# A helical minibinder against a DUF5678 domain

The binder covers a mixed surface on a DUF5678 domain-containing protein from a Dehalococcoidia bacterium. Strands and loops present aromatic and acidic side chains, and the flanking helices add hydrophobic and charged ones.

Target sequence: MVTRDVSEDLREREEAMATWRWWEEHHEELLKRYPEQYVVINKERQVIASFHCLRDLSKAIEEEGLVFGKDIDTEFITDGRHLRL

Starting binder: SFEDFLDDDEIILEAIKDIIKSIDDDDEVSKVLKSYIKYLYKKLKKFRKDSKNNKDNKKEVRKFNYYLIRQIIYFKKQYENDNDDNDDIFLAN

Predicted starting complex, target first:
């Protein structure tokens, strides 16, 4: 009997790739609207919140009981000036 | 170099594990940060394995690895800034 685990893995991979492509496709727009902010999207890839600091993001996640991957995804939207090498 | 770092999956995964270990579990911000970085680590491991099996475009895999590493660095950096203390080690030594 063939297990469905392989099909679920492929589906999860495709969803993760689609979410990553969404972030990439919308980066310029998000940078204009939410510079230097943590942007939170739901599973339907709708922006539901933004925060300027990790502390505020953390409070919101805890208060709502949200789980990365299951409920939301997040990205810090920047042009890279915080990353000084 | 940073480009060599991006091309070596084993080096990337070990560096991320070290970052996870470096985050204290002392408060809610640290716990959320660790949870997020673990979530990104799992995505990277899964994509690395699947890419080898599925003949995915190496350029696209490399971009995805860079994206995940970029997000980890930005979150770790913001965590260091929020602490007011200067005892954290910068990633870009």
């Amino acid at each position: 009997m063939v297990t469905r685990d392989v099909s679920e893995d492929l589906r999860e991979r495709e969803e993760a790739m689609a979410t990553w492509r969404w972030w990439e496709e919308h980066h310029e727009e998000l940078l204009k609207r939410y510079p230097e902010q943590y942007v939170v999207i739901n599973k339907e890839r709708q922006v539901i919140a933004s925060f300027h600091c990790l502390r505020d993001l953390s409070k919101a996640i805890e208060e709502e009981g949200l789980v990365f991957g299951k409920d939301i995804d997040t990205e810090f939207i920047t042009d890279g000036r915080h990353l000084r090498l | 170099s940073f480009e060599d770092f991006l091309d070596d999956d084993e080096i990337i995964l070990e560096a991320i594990k070290d970052i996870i270990k470096s985050i204290d579990d002392d408060d809610e911000v640290s716990k959320v940060l660790k949870s997020y970085i673990k979530y990104l680590y799992k995505k990277l491991k899964k994509f690395r394995k699947d890419s080898k099996n599925n003949k995915d475009n190496k350029k696209e895999v490399r971009k995805f690895n860079y994206y995940l590493i970029r997000q980890i660095i930005y979150f770790k950096k913001q965590y260091e800034n929020d602490n007011d203390d200067n005892d954290d080690i910068f990633l870009a030594n």

Every structure and binding outcome here comes from computation, and none from experiment. Each mutant is compared with the reference, the best design so far, which is initially the starting binder. Mutated positions always belong to the binder.

## The rim and the central strand

The first mutant changes E to D at position 28, which rests against the like-charged target E62, and D to E at position 50, which lies on target R13. The pair is predicted to be neutral. D28 stays beside that negative charge, and E50 only grazes the arginine.

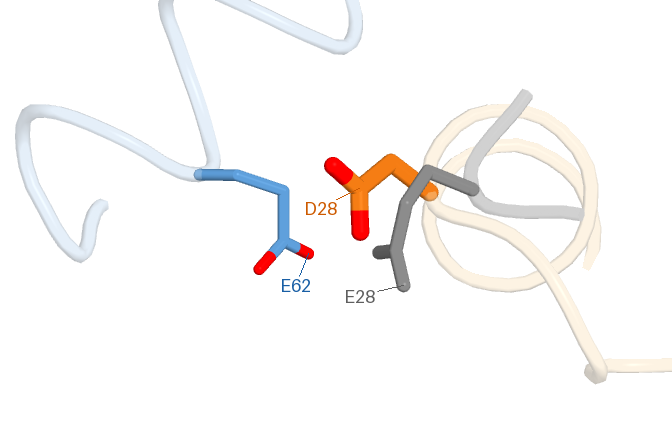
E to D at position 28 near target E62, with the old side chain gray, the new one orange and target residues blue. In every panel, a dashed line is a polar contact in that particular model; the discussion ignores those that don't recur across predictions.

Next come R to L at position 70, which forms a salt bridge with target E75, and Q to I at position 71, which touches target E75 and hydrogen-bonds to the target F76 backbone. Together they are predicted to be very harmful. No reliable pose emerges, perhaps because hydrocarbon side chains cannot satisfy these polar partners.

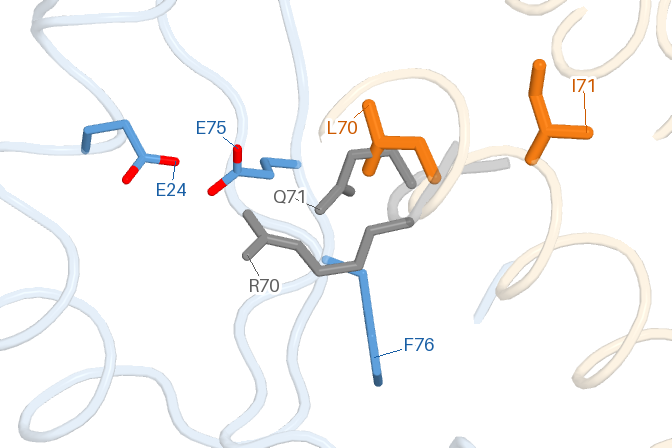
R to L at position 70 and Q to I at position 71, overlaid on the reference pose near target E24, E75 and F76.

Binder Y36 lies against target F68 and T74, hydrogen-bonding to the latter's backbone. Y to A at position 36, with A to S at position 92, which has no steady contact, is predicted to be strongly deleterious. The binder's placement becomes uncertain, and the missing ring is the likelier cause.

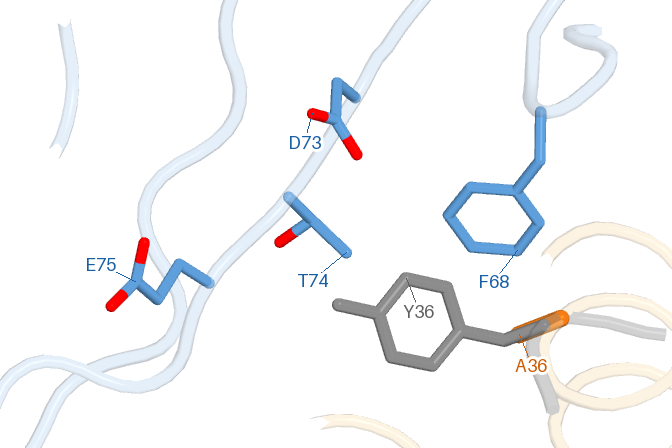
Y to A at position 36, with target F68, D73, T74 and E75.

D to E at position 50, beside target R13, now accompanies F to I at position 75, whose ring nestles among target Y38, L54, L57, T74 and F76. This is predicted to be very harmful, and no dependable pose results. Since E50 was tolerated earlier, suspicion falls on isoleucine underfilling this hydrophobic pocket.

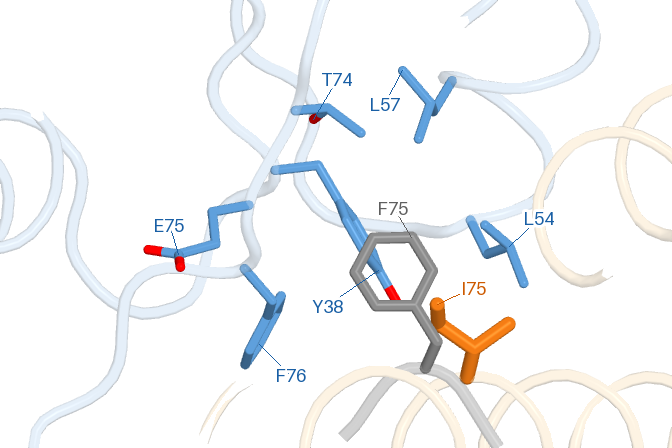
F to I at position 75, with target Y38, L54, L57, T74, E75 and F76.

## Along the binder's third and fourth helices

Y to F at position 67, which touches target W20 and hydrogen-bonds to target E75, comes with K to P at position 77, which brushes target H82. The combination is predicted to be severely deleterious. F67 keeps its packing but loses the hydrogen bond, while proline may distort the fourth helix.

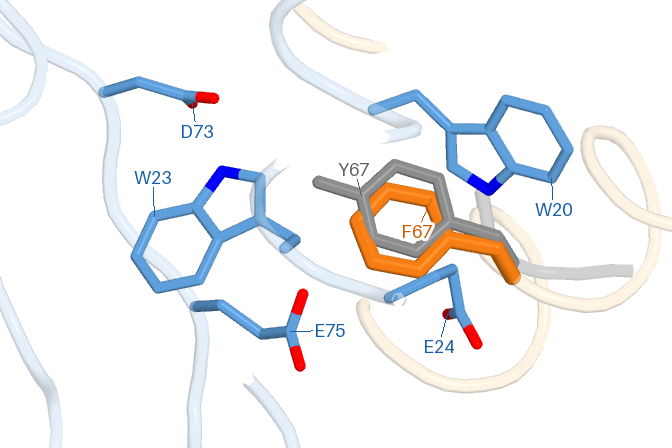
Y to F at position 67, with target W20, E24 and E75.

E to D at position 28, by target E62, returns with Y to K at position 74, which covers target F76, T78 and L83. The change is predicted to be harmless. K74 still touches target F76 and hydrogen-bonds to its backbone, possibly offsetting the lost packing.

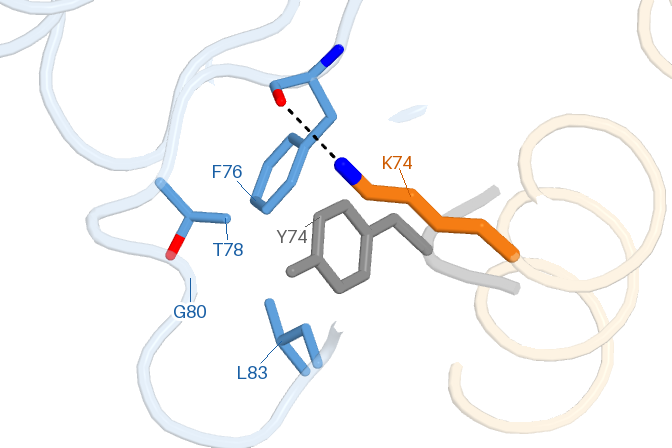
Y to K at position 74, with target F76, T78 and L83.

Another mutant combines V to Y at position 29, against target L54 and R55, with K to A at position 77, near target H82. It is predicted to be neutral. Y29 additionally reaches target S58, and A77 makes no steady contact. Lysine thus seems dispensable there, so the earlier loss probably reflects proline or the missing hydroxyl.

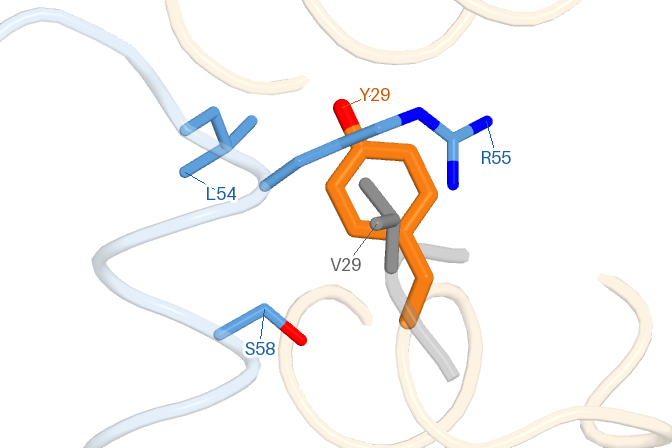
V to Y at position 29, with target L54, R55 and S58.

E to D at position 60, which touches target M17 and W20 and pairs with target R21, joins F to N at position 75, in the pocket by target Y38. These mutations are predicted to be highly deleterious. The pose becomes unreliable: asparagine plausibly suits the oily pocket poorly, and aspartate may fall short of the arginine.

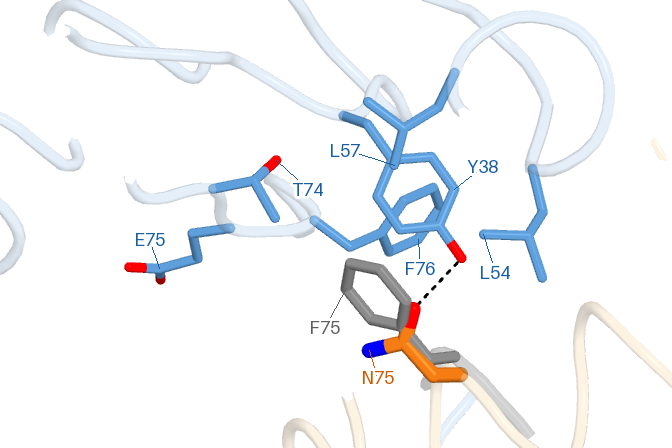
F to N at position 75, with target Y38, L54, L57 and F76.

## Around target L54 and L83

V to I at position 29, on target L54 and R55, and D to N at position 56, salt-bridged to target R13, are predicted to be harmless together. I29 keeps both neighbors, while N56 loses steady contact, suggesting that this bridge contributes little.

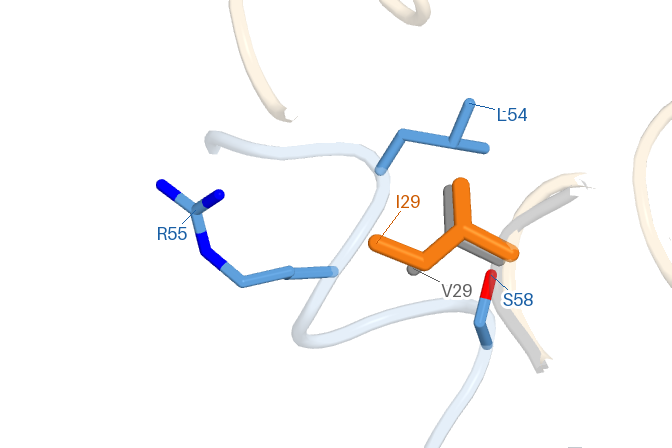
V to I at position 29, with target L54, R55 and S58.

Y to F at position 36, on target F68 and T74, is paired with F to I at position 75, in the pocket lined by target L54. The result is predicted to be very harmful. No trustworthy pose forms, and because the suspect isoleucine is present, the tyrosine hydroxyl's own value remains unknown.

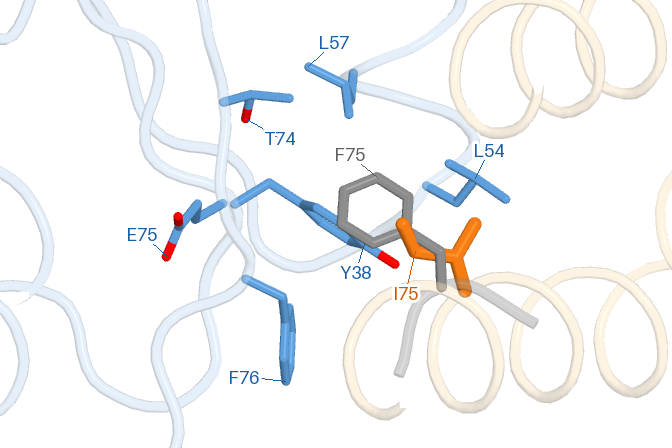
F to I at position 75, with target Y38, L54, L57 and T74.

F to M at position 47, against target R13 and M17, also gets paired with F to I at position 75, in the same pocket. This mutant is predicted to be deleterious. M47 preserves its contacts, but I75 reaches only target Y38, supporting the idea of an underfilled pocket.

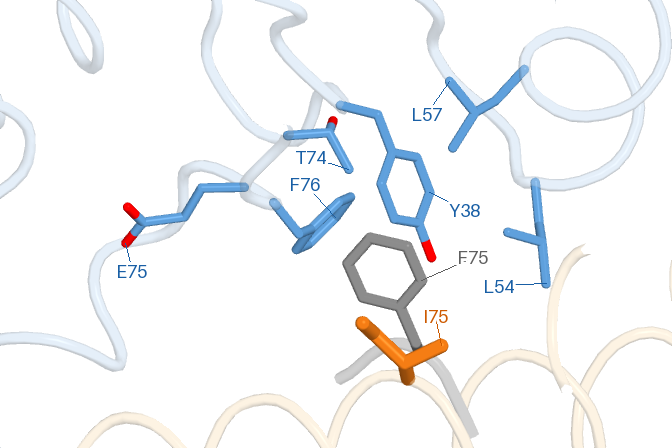
F to I at position 75, with target Y38, L54, L57 and F76.

I to L at position 73, touching target L83, comes with N to D at position 81, which has no regular partner. The swap is predicted to be neutral. Neither new residue makes steady contact, though binder Y74 gains a hydrogen bond to the target G80 backbone. The packing at position 73 appears expendable.

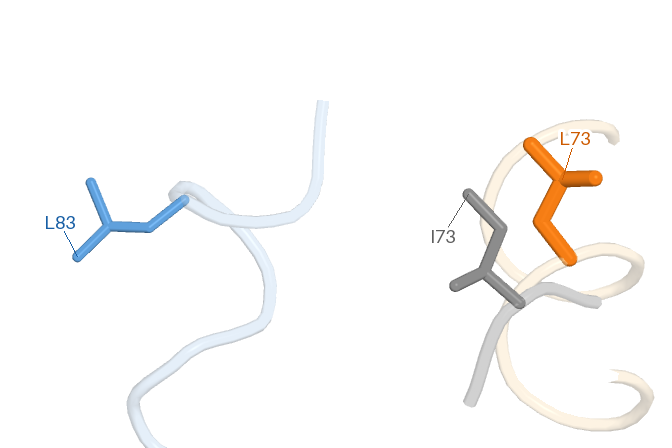
I to L at position 73, with target L83.

## Near target R13 and Y38

N to S at position 54, which skims target R13, accompanies V to Q at position 61, which has no lasting contact. The pair is predicted to be beneficial and becomes the reference. S54 makes no steady contact, while Q61 hydrogen-bonds to target R13, as valine's side chain cannot. That may explain the gain, although neither mutation is tested alone.

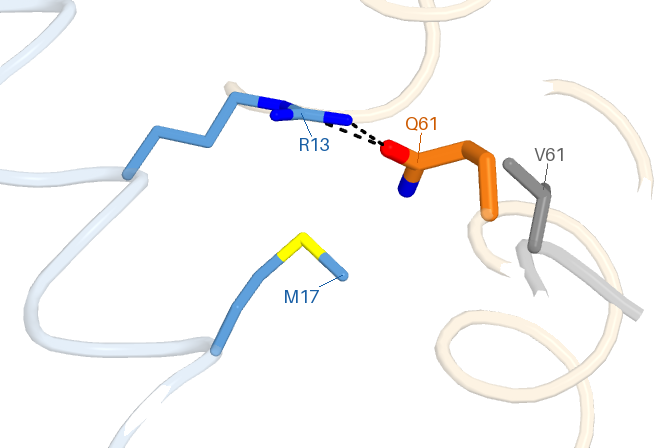
V to Q at position 61, with target R13 and M17.

On this background come Q to D at position 78, now only lightly touching target Y38, and I to E at position 89, without a steady partner. They are predicted to be helpful, and both carry forward into a new reference. D78 sits against target Y38 and L54, hydrogen-bonding to the tyrosine and the leucine's backbone. That leucine begins a helix, where exposed backbone amides often suit aspartate. E89 makes no steady contact, so D78 is the likelier contributor.

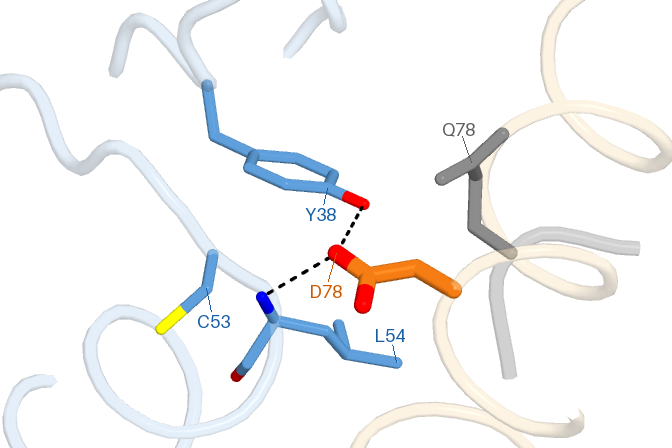
Q to D at position 78, with target Y38, C53 and L54.

## The aromatic contacts

Binder F47 now touches target M17 and W20 and has a backbone hydrogen bond with target R13. F to L at position 47, with E to K at the noncontacting position 89, is predicted to be harmless. L47 retains only target M17, but a new salt bridge from binder D50 to target R13 may compensate.

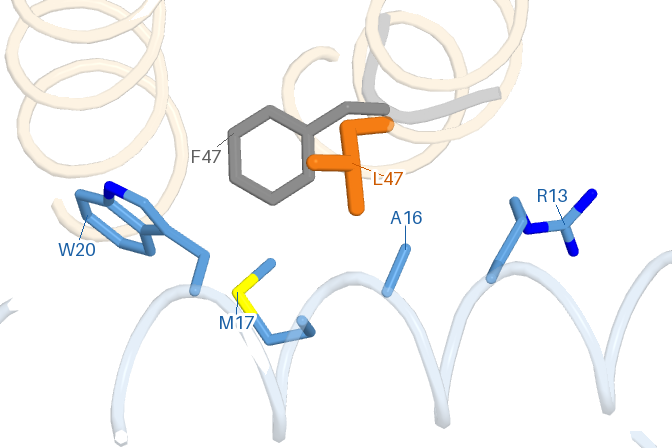
F to L at position 47, with target R13, M17 and W20.

Y to L at position 67, on target W20 and E75, joins F to I at position 75, among target Y38, L54, L57 and T74. This pairing is predicted to be harmful. L67 trades target E75 for R81, and I75 loses target L57 and T74, again suggesting a poorer fit.

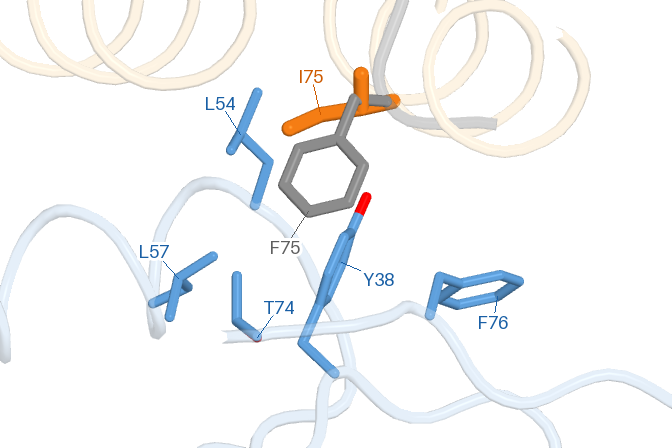
F to I at position 75, with target Y38, L54, L57 and T74.

Y to K at position 36, against target F68 and T74, comes with E to K at position 89, still without a partner. The mutant is predicted to be strongly deleterious. K36 keeps the backbone hydrogen bond and forms a salt bridge with target D73, but loses packing against target T74, while binder Y39 loses target D73. K89 was tolerated before, so the new charge probably cannot replace the ring.

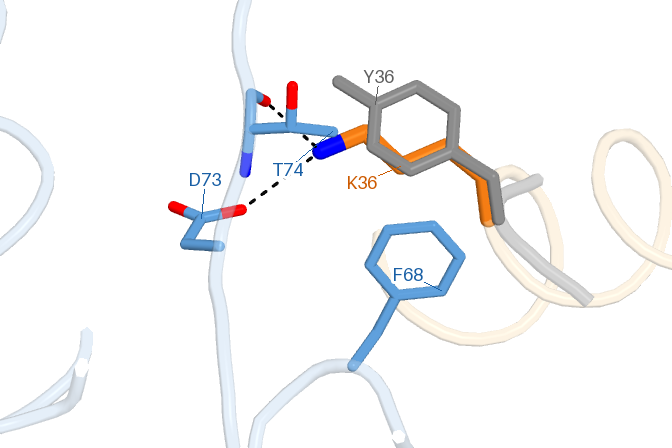
Y to K at position 36, with target F68, D73 and T74.

F to Y at position 47, by target R13, M17 and W20, is combined with K to F at position 63, on target W20. The two are predicted to be deleterious. F63 still touches the tryptophan, and Y47 keeps only target M17. Leucine showed the same reduced contacts without penalty, so these alone do not explain the decline.

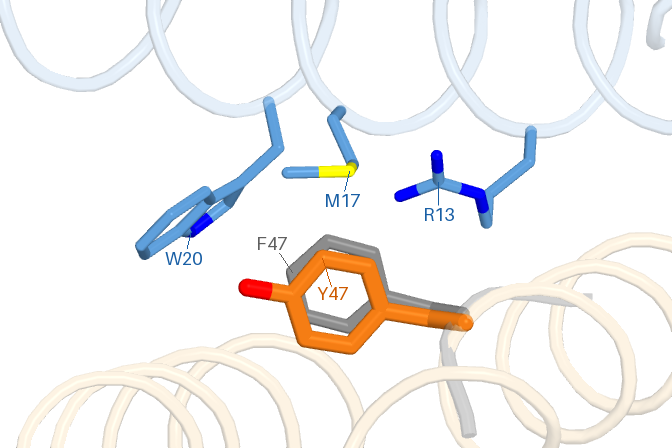
F to Y at position 47, with target R13, M17 and W20.

## What this surface wants

The best design carries S54, Q61, D78 and E89, and is predicted to bind far better than the start, with a confidently modelled interface.

Final binder: SFEDFLDDDEIILEAIKDIIKSIDDDDEVSKVLKSYIKYLYKKLKKFRKDSKNSKDNKKEQRKFNYYLIRQIIYFKKDYENDNDDNDDEFLAN

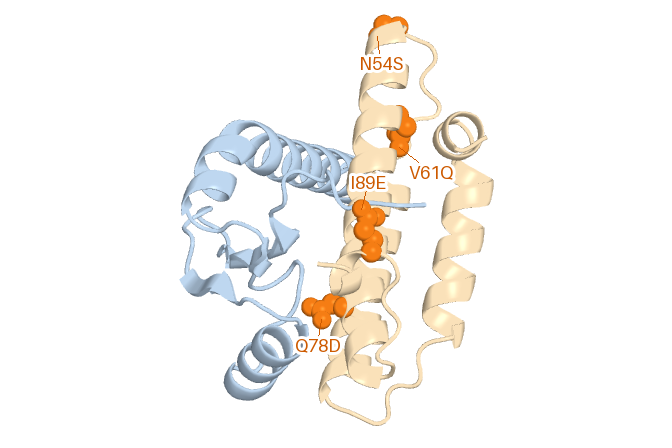
The final complex, with the target pale blue, the binder pale orange and side chains differing from the start as orange spheres.

The predictions favor aromatic anchors: binder F75 in the pocket formed by target Y38, L54, L57 and T74, and binder Y36 against target F68 and T74. Every mutant replacing either fares worse, though each carries another mutation too.

Around these anchors, the predictions favor polar partners: binder D78 for target Y38 and the L54 backbone, and Q61 together with S54 near target R13. Keeping binder Y67, and the polar pair R70 and Q71, near target E75 also looks prudent. Binder positions 28, 29, 73, 74 and 89 tolerate the substitutions tried.

The modelling argues against smaller side chains at position 75, alanine or lysine at 36, aliphatic residues at both 70 and 71, and probably proline within the fourth helix.